Interviewer: The target is a Rieske domain-containing protein from Cohnella.

Target sequence: MSEQWNRHEVCAEGELLPGMRKVITIRKQEVVVLNVDGQLYAIQNRCPHMGVPLEYGAVCGTMVPSEPGSHVYGCHNMIIKCPLHGWEYSLESGQNIFALEKVKIRTYKVNVDDNTVYVLTPIR

Starting antibody Fv: VH: QVQLVQSGAEVKKPGSSVKVSCKASGGSFDDYVDSWVRQAPGQGLEWMGGIDHFSGEINYAQKFQGRVTITADESTSTAYMELSSLRSEDTAVYYCARSSPYDGDGAMDVWGKGTTVTVSS VL: QSVLTQPPSVSAAPGQKVTISCSGSSSNGKYDGESWYQQLPGTAPKLLIYDYTERLSGIPDRFSGSKSGTSATLGITGLQTGDEADYYCGTSDIISPIFQVFGGGTKLTVL

Here is the predicted structure of the unmutated complex.
């Protein structure tokens, strides 16, 4: 609790079980909170490409860089895929995996306190 | 706190281009949106365009579409605005301003001091 | 043609209250959220209020914002001569909040 953050209540911890998602609105920004194998992530709900809701995107892995002539699947359950054109983003960093390095989605810190899930935003 | 330091005043001829820089100190560059706002002498504020450093999204006001280019250099925490095909009515103070888009509000809570660009024929 | 309409000027005596209106043209529901900026002579604009009512940290509580329908209002109580400035409202595109629009500005004179 040494950081200065606004806390935005999402739900009770038991309402967001592995595989579930919940969309909240922070003022005017939709944020989707995902439980992926017990790990909580929060990301902007709008894909930068066409504004499609990312809450409908698949959580998966991807093919990672490897030696020539080799294909390695990695990052299992660390990637969300835009449902429209399949653009892939890291759930942890928001980084687009195979597009220009400047294309990201916004990620949010998630905290659980007293069995309640919160999304954190910087105090303004 | 975050501070925005802009490049110095410029005097330009009609038909040329100007590139104004805005260097951020403090805070993570990725966390913010930088906008460019101009103000001609005795006139109001005019939003020109902006860049979300986190997503890479860039938007331009329709009035400036085709003449303005906004770029950024993350390694130096610097945003740039280039305005081409300058005319005398482009004489103005050019501000960079920063917002935090985490809650979807685009209000700009940090401003540079402005860069005066004079276009004289 | 401005999306946001402000009176060109307002005035009041020191110690009094003044309000500045900002009427939004929501002809297609494109914009939401209104902010207020103070520009003292010879300086950059300074954000006072965002999202209609939220006062930025460090702004005195004699500055307040409110919303009524498609209009927003900046209220300033206990007017001081140092409040004499230009005041601008701003709003954001709902889909892409990076996109901003300003009102034409209101000159506040403290008599």
């Amino acid at each position: 609790m040494s950081e200065q953050w606004n806390r935005h209540e999402v739900c009770a911890e038991g309402e967001l079980l592995p595989g579930m998602r919940k969309v909240i609105t922070i003022r005017k920004q939709e944020v989707v909170v995902l439980n992926v194998d017990g790990q909580l992530y929060a990301i902007q709900n709008r894909c930068p490409h066409m504004g499609v809701p990312l809450e409908y995107g698949a959580v998966c892995g991807t093919m990672v860089p490897s030696e020539p002539g080799s294909h390695v699947y990695g990052c299992h359950n660390m990637i969300i895929k835009c449902p429209l054109h399949g653009w892939e983003y890291s759930l942890e960093s928001g980084q687009n995996i195979f597009a220009l390095e400047k294309v990201k989605i916004r990620t949010y810190k998630v905290n659980v306190d007293d069995n309640t899930v919160y999304v954190l935003t910087p105090i303004r | 706190q975050v501070q925005l330091v802009q490049s110095g005043a410029e005097v330009k001829k009609p038909g040329s281009s100007v590139k104004v820089s805005c260097k951020a100190s403090g805070g993570s560059f990725d966390d913010y949106v930088d906008s460019w706002v101009r103000q001609a002498p005795g006139q109001g504020l005019e939003w020109m365009g902006g860049i979300d450093h986190f997503s890479g999204e860039i938007n331009y006001a329709q009035k400036f579409q085709g003449r303005v280019t906004i770029t950024a250099d993350e390694s130096t925490s610097t945003a740039y605005m280039e305005l081409s095909s300058l005319r005398s009515e482009d004489t103005a103070v050019y501000y960079c301003a920063r917002s935090s888009p985490y809650d979807g509000d685009g209000a700009m809570d940090v401003w540079g001091k402005g860069t005066t660009v004079t276009v004289s024929s | 043609q401005s999306v946001l309409t402000q009176p060109p000027s307002v005035s009041a005596a020191p110690g009094q209250k003044v309000t500045i209106s900002c009427s939004g043209s929501s002809s297609n529901g494109k914009y939401d959220g209104e902010s207020w900026y103070q520009q003292l002579p010879g300086t950059a604009p300074k954000l006072l209020i965002y999202d209609y009512t939220e006062r930025l940290s460090g702004i005195p509580d004699r500055f307040s914002g409110s919303k009524s329908g498609t209009s927003a209002t900046l209220g300033i109580t206990g007017l001081q001569t140092g409040d004499e400035a230009d005041y601008y409202c701003g709003t954001s595109d709902i889909i892409s909040p990076i996109f901003q629009v300003f009102g034409g500005g209101t000159k506040l004179t403290v008599l």

Designer: Every structure and outcome here is predicted, and none comes from measurement.

Interviewer: Numbering each chain sequentially, would heavy Asp105→Thr be worth keeping?

Designer: Not especially; predicted binding barely changes, so the starting design remains the parent. Threonine gives up the salt bridge to target Arg124, and heavy Asp103 loses its contacts with target Arg27. The contacts don't explain why this costs so little.

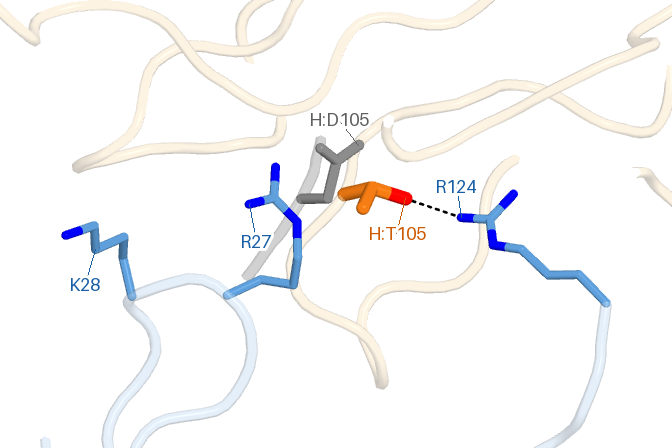
Heavy Asp105→Thr, with the old side chain gray, the new one orange, and target Arg27, Lys28 and Arg124 blue. These views use one predicted model apiece and draw its polar contacts as dashes; a bond that most other predictions lack is treated as absent in the text.

Interviewer: Is binding gained or reduced with heavy Ala107→Lys?

Designer: Gained, in the prediction, and this variant becomes the parent. Alanine's backbone hydrogen bond to target Arg124 disappears, and lysine finds no lasting partner. Heavy Ser100 settles against that arginine, but light Tyr50 leaves it and two salt bridges are lost, so the gain has no clear structural explanation.

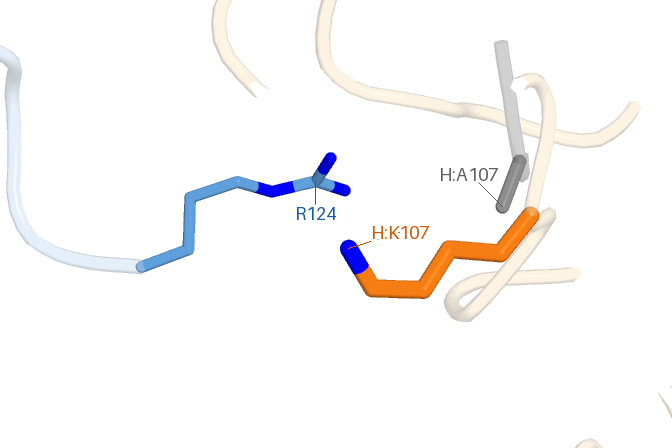
Heavy Ala107→Lys beside target Arg124.

Interviewer: True or false: the light Pro97→Leu variant and the parent bind about equally.

Designer: False; the variant is predicted to bind better and is carried forward. Proline only grazes target Gln29, whereas leucine rests against it, probably because its longer side chain reaches farther from CDR-L3. Light Ile95 also gains contact with target Arg46, and heavy Asp31 with target Pro122.

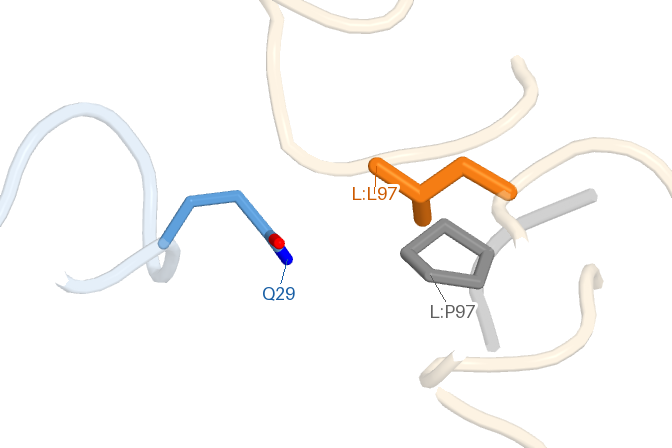
Light Pro97→Leu beside target Gln29.

Interviewer: Does heavy Asp103→Trp/heavy Lys107→Ala/light Ile94→Ser weaken the hold on the target?

Designer: No, the modelled hold becomes firmer, and all three stay, which restores alanine at heavy 107. In CDR-H3, Asp103 has a salt bridge to target Arg124 and a backbone hydrogen bond to target Arg27. Tryptophan instead lies against target Ile123 and Arg124 and bonds to the backbone of target Pro122. The alanine and serine make little or no contact. The broad ring may therefore be what helps, though no variant isolates it.

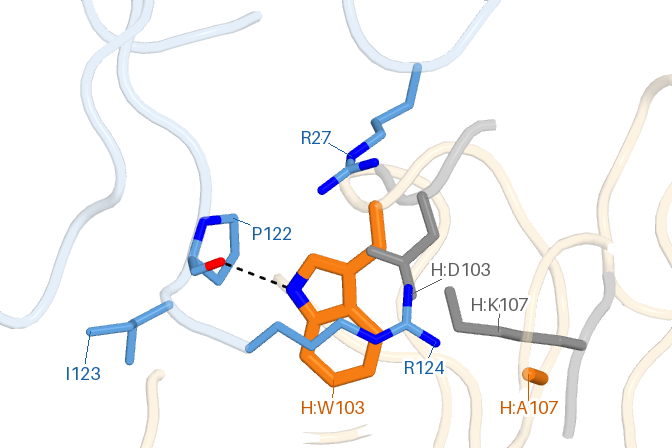
Heavy Asp103→Trp/heavy Lys107→Ala with target Arg27, Pro122, Ile123 and Arg124.

Interviewer: Is heavy Asp52→Glu/heavy Tyr102→Asp/light Tyr52→Trp an upgrade over the parent?

Designer: No, it's a large predicted downgrade. Heavy Tyr102 nestles among target Arg106, Tyr108, Thr121 and Pro122, while aspartate offers only a salt bridge to that arginine. Heavy Glu52 preserves the existing bridge to the same residue, and light Trp52 loses a faint contact with target Lys28. Removing the aromatic packing is the likeliest cost among the three.

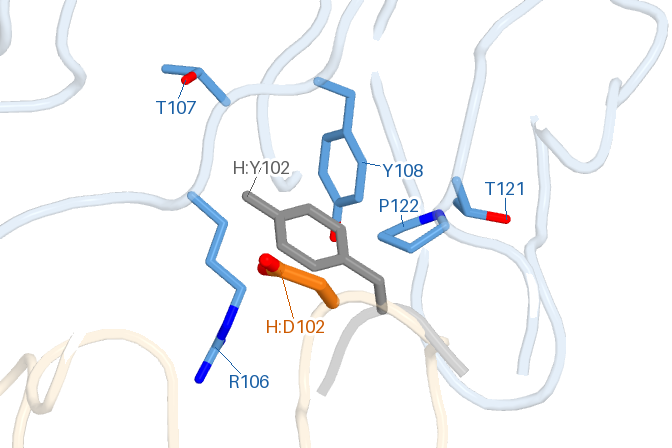
Heavy Tyr102→Asp with target Arg106, Tyr108, Thr121 and Pro122.

Interviewer: Does the heavy Phe54→Met/light Gly33→Ala variant bind less well than the parent?

Designer: No, it is expected to bind better, and it becomes the parent. Like phenylalanine, this CDR-H2 methionine lies along target Lys104, Ile105 and Arg106, but its hydrogen bond to the lysine now joins backbone to backbone. Heavy Asp30 and Asp31 gain backbone hydrogen bonds to target Arg106. A flexible side chain may let the loops settle better, although light Ala33 could contribute without touching the target.

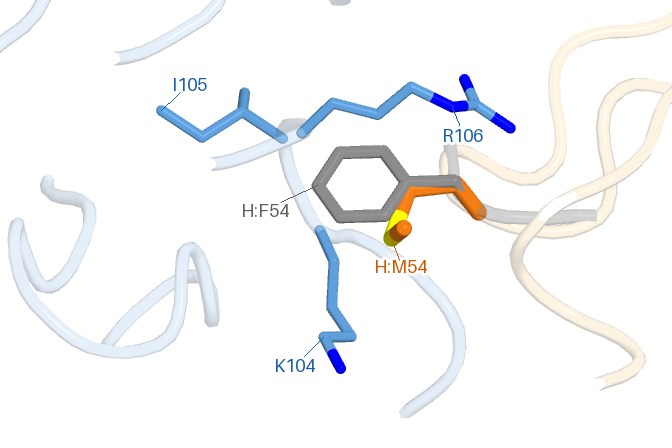
Heavy Phe54→Met with target Lys104, Ile105 and Arg106, the old binder overlaid on the new pose.

Interviewer: If heavy Glu57→Arg were adopted, would it be worth keeping?

Designer: No, computed binding declines. This CDR-H2 glutamate pairs with target Arg46 and leans on target Pro48. Arginine trades both for a hydrogen bond to the backbone of target His49, and its positive charge is probably unwelcome near another arginine.

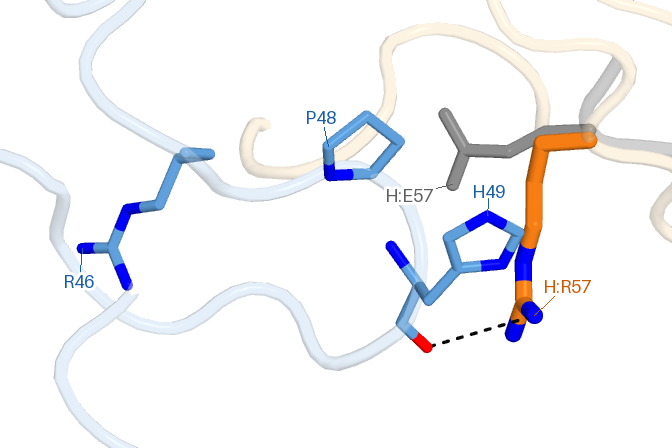
Heavy Glu57→Arg with target Arg46, Pro48 and His49.

Interviewer: Is binding gained or reduced with heavy Glu57→Pro/light Tyr50→Ser/light Asp93→Phe?

Designer: Greatly reduced, by prediction, so the parent stands. Proline abandons target Arg46 and Pro48. In the light framework, serine replaces tyrosine's packing against target Arg124 with a hydrogen bond, while light Phe93 loses a marginal contact with target Lys28. This again suggests that the glutamate matters, but the blame can't be apportioned.

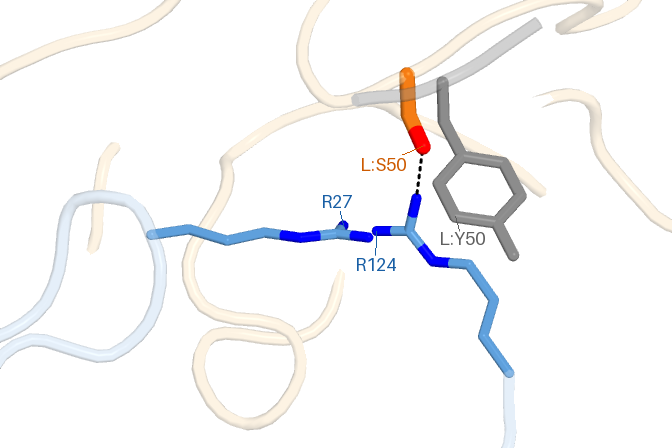
Light Tyr50→Ser with target Arg27 and Arg124.

Interviewer: True or false: heavy Met54→Ile/heavy Pro101→Tyr/light Asp51→Trp leaves binding about equal to the parent's.

Designer: False; the variant is predicted to bind worse. Isoleucine loses methionine's contact with target Ile105. Light Trp51 lies against target Arg27 and Lys28 but cannot reproduce aspartate's salt bridge to the arginine. Heavy Tyr101 stays on target Arg106 and adds a hydrogen bond to target Gln29, so the new contacts apparently don't make up for the old.

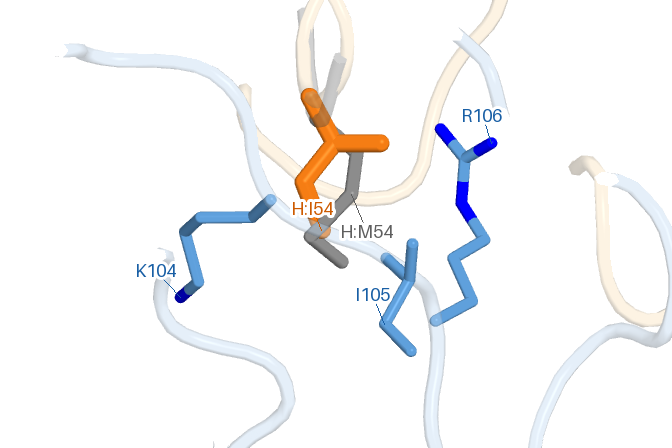
Heavy Met54→Ile with target Lys104, Ile105 and Arg106.

Interviewer: Does heavy Gly104→Glu loosen the antibody's hold?

Designer: Yes, the modelled hold is much weaker. This CDR-H3 glycine forms a backbone-to-backbone hydrogen bond with target Lys28. Glutamate touches target Ile26 and Arg27 but loses that bond, and heavy Asp105 loses its bridge to target Arg27. The added side chain seems to displace the loop, even though its charge suits the neighborhood.

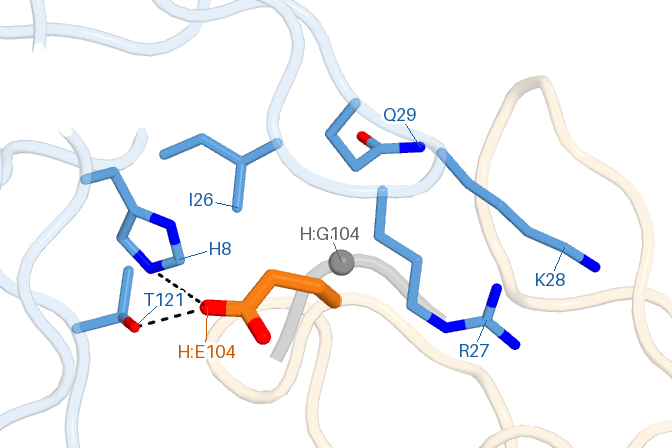
Heavy Gly104→Glu with target Ile26, Arg27, Lys28 and Gln29.

Interviewer: Is light Leu56→Thr an upgrade?

Designer: No, it's a sideways move in predicted binding, and leucine stays. From CDR-L2, leucine rests against target Arg124, while the smaller threonine makes no persistent contact. That piece of packing appears dispensable.

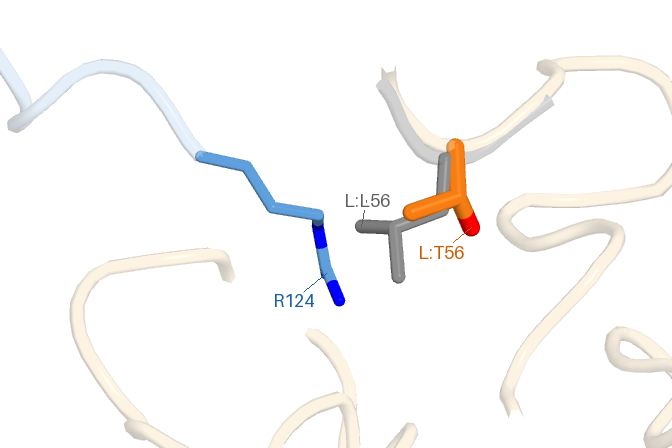
Light Leu56→Thr beside target Arg124.

Interviewer: Does the heavy Tyr102→Phe variant bind less well than the parent?

Designer: No, about as well in the prediction, so the parent is retained. Without the hydroxyl, the hydrogen bond to the backbone of target Thr107 goes, but the ring still sits among target Arg106, Tyr108 and Pro122. Together with the variant carrying aspartate here, this suggests the ring is what counts.

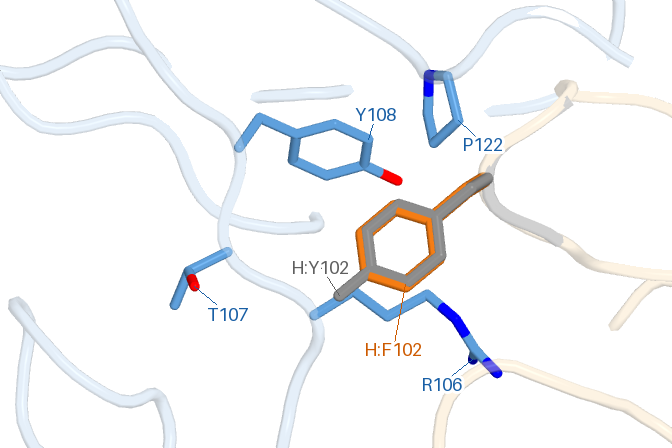
Heavy Tyr102→Phe with target Arg106, Thr107, Tyr108 and Pro122.

Interviewer: Would heavy Met54→Gln/heavy Asp105→Gln/light Ser92→Asp be worth adopting?

Designer: No, predicted binding falls sharply. In the parent, heavy Met54 lines target Lys104 through Arg106, heavy Asp105 bridges target Arg27 and Arg124, and the backbone of light Ser92 bonds to target Lys28. The variant can't be placed reliably on the target, so its contacts are unknown. Losing hydrophobic packing and salt bridges is only a possible explanation.

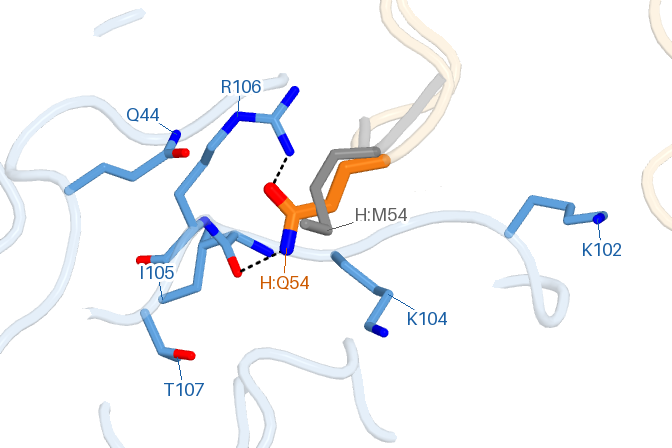
Heavy Met54→Gln with target Lys104, Ile105, Arg106 and nearby residues.

Interviewer: Is binding gained or reduced with heavy Gly104→Asn?

Designer: Reduced, as computed. Asparagine keeps the backbone bond to target Lys28 and adds contact with target Ile26 and Gln29. However, heavy Asp31 loses its hydrogen bond to target Arg106, as does heavy Tyr102 to target Thr107. Making room for a side chain here may unsettle other parts of the interface.

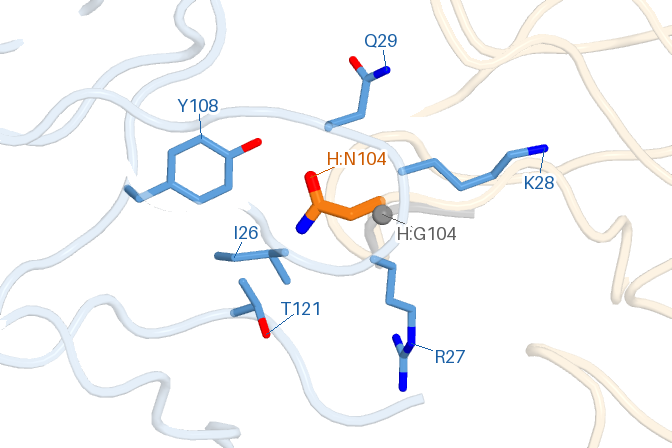
Heavy Gly104→Asn with target Ile26, Lys28, Gln29 and nearby residues.

Interviewer: True or false: the heavy Asp52→Tyr variant binds about as well as the parent.

Designer: False; it is predicted to bind far worse. The CDR-H2 salt bridge to target Arg106 becomes a hydrogen bond. Heavy Asp30 also lets go of that arginine, and heavy Glu57 of target Pro48. A compact acid seems to suit this site much better than a bulky neutral ring.

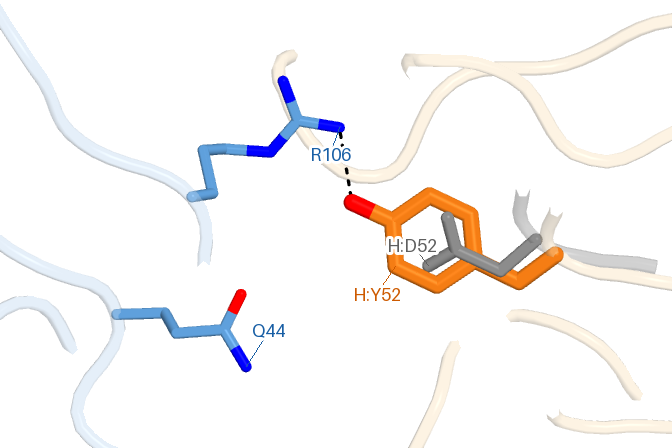
Heavy Asp52→Tyr with target Gln44 and Arg106.

Interviewer: Does heavy Pro101→Gln/heavy Trp103→Glu reduce the hold on the target?

Designer: Yes, the expected hold is reduced. Both positions keep their partners, and glutamate even adds a salt bridge to target Arg27, but heavy Asp30 and Asp31 lose their bonds to target Arg106. Proline's rigidity or tryptophan's broad surface may be worth more than an extra charge pair.

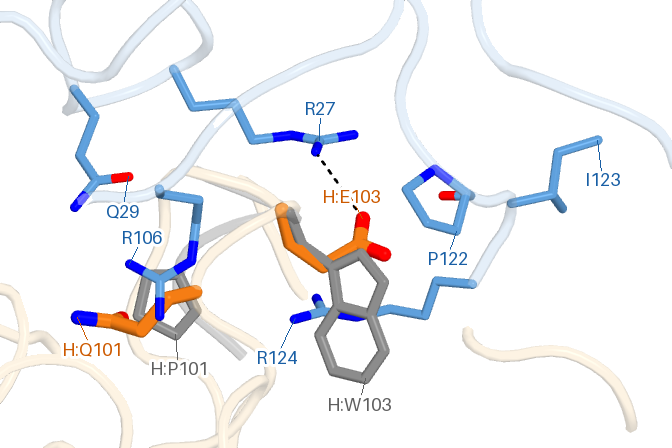
Heavy Pro101→Gln/heavy Trp103→Glu with target Arg27, Arg106, Arg124 and nearby residues.

Interviewer: Is heavy Tyr32→Arg/heavy Gly104→Leu/light Leu97→Asn an upgrade over the parent?

Designer: No, it's a steep predicted downgrade. Heavy Leu104 presses against target Ile26, Gln29, Tyr108 and Thr121 but forfeits the backbone bond to target Lys28. Light Asn97 hydrogen-bonds to target Gln29 while losing contact with that lysine, and heavy Arg32 loses tyrosine's faint touch on target Arg106. Replacing the glycine is a plausible cause, given the single substitutions there, though the other two may contribute.

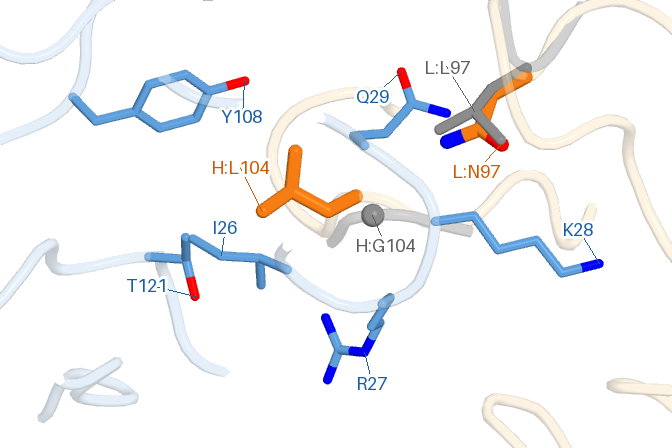
Heavy Gly104→Leu/light Leu97→Asn with target Ile26, Lys28, Gln29, Tyr108 and Thr121.

Interviewer: Which design is best overall?

Designer: The one carrying heavy Phe54→Met/heavy Asp103→Trp/light Gly33→Ala/light Ile94→Ser/light Pro97→Leu. It is predicted to bind far better than the start, and its interface is modelled with confidence.

Final sequence: VH: QVQLVQSGAEVKKPGSSVKVSCKASGGSFDDYVDSWVRQAPGQGLEWMGGIDHMSGEINYAQKFQGRVTITADESTSTAYMELSSLRSEDTAVYYCARSSPYWGDGAMDVWGKGTTVTVSS VL: QSVLTQPPSVSAAPGQKVTISCSGSSSNGKYDAESWYQQLPGTAPKLLIYDYTERLSGIPDRFSGSKSGTSATLGITGLQTGDEADYYCGTSDSISLIFQVFGGGTKLTVL

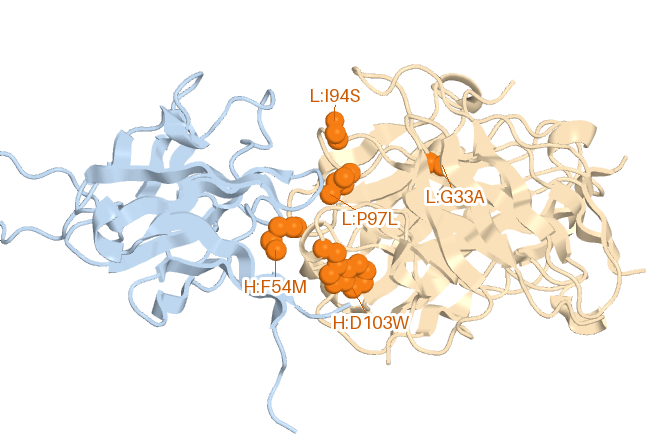
The final complex, with the target pale blue, the antibody pale orange, and side chains that differ from the start as orange spheres.

Interviewer: What does this target want from a binder?

Designer: The predictions favor well-placed acids facing its basic surface. The clearest cases are heavy Asp52 against target Arg106 and heavy Glu57 against target Arg46, with less direct support for light Asp51 against target Arg27.

They also favor packing around those charges: an aromatic ring at heavy 102, either tyrosine or phenylalanine, and leucine at light 97 against target Gln29. Methionine at heavy 54 along target Lys104 to Arg106 and tryptophan at heavy 103 on target Arg124 look useful too, though neither is tested alone. Heavy 104 does best as glycine, its backbone bonded to target Lys28, while light 56 tolerates a smaller residue.

The predictions discourage a side chain at heavy 104, a neutral ring at heavy 52, a positive charge at heavy 57, and probably the exchange of either aromatic at heavy 102 or 103 for an acid. Even on this positively charged site, an added salt bridge or contact is no assurance of better predicted binding when it disturbs the existing fit.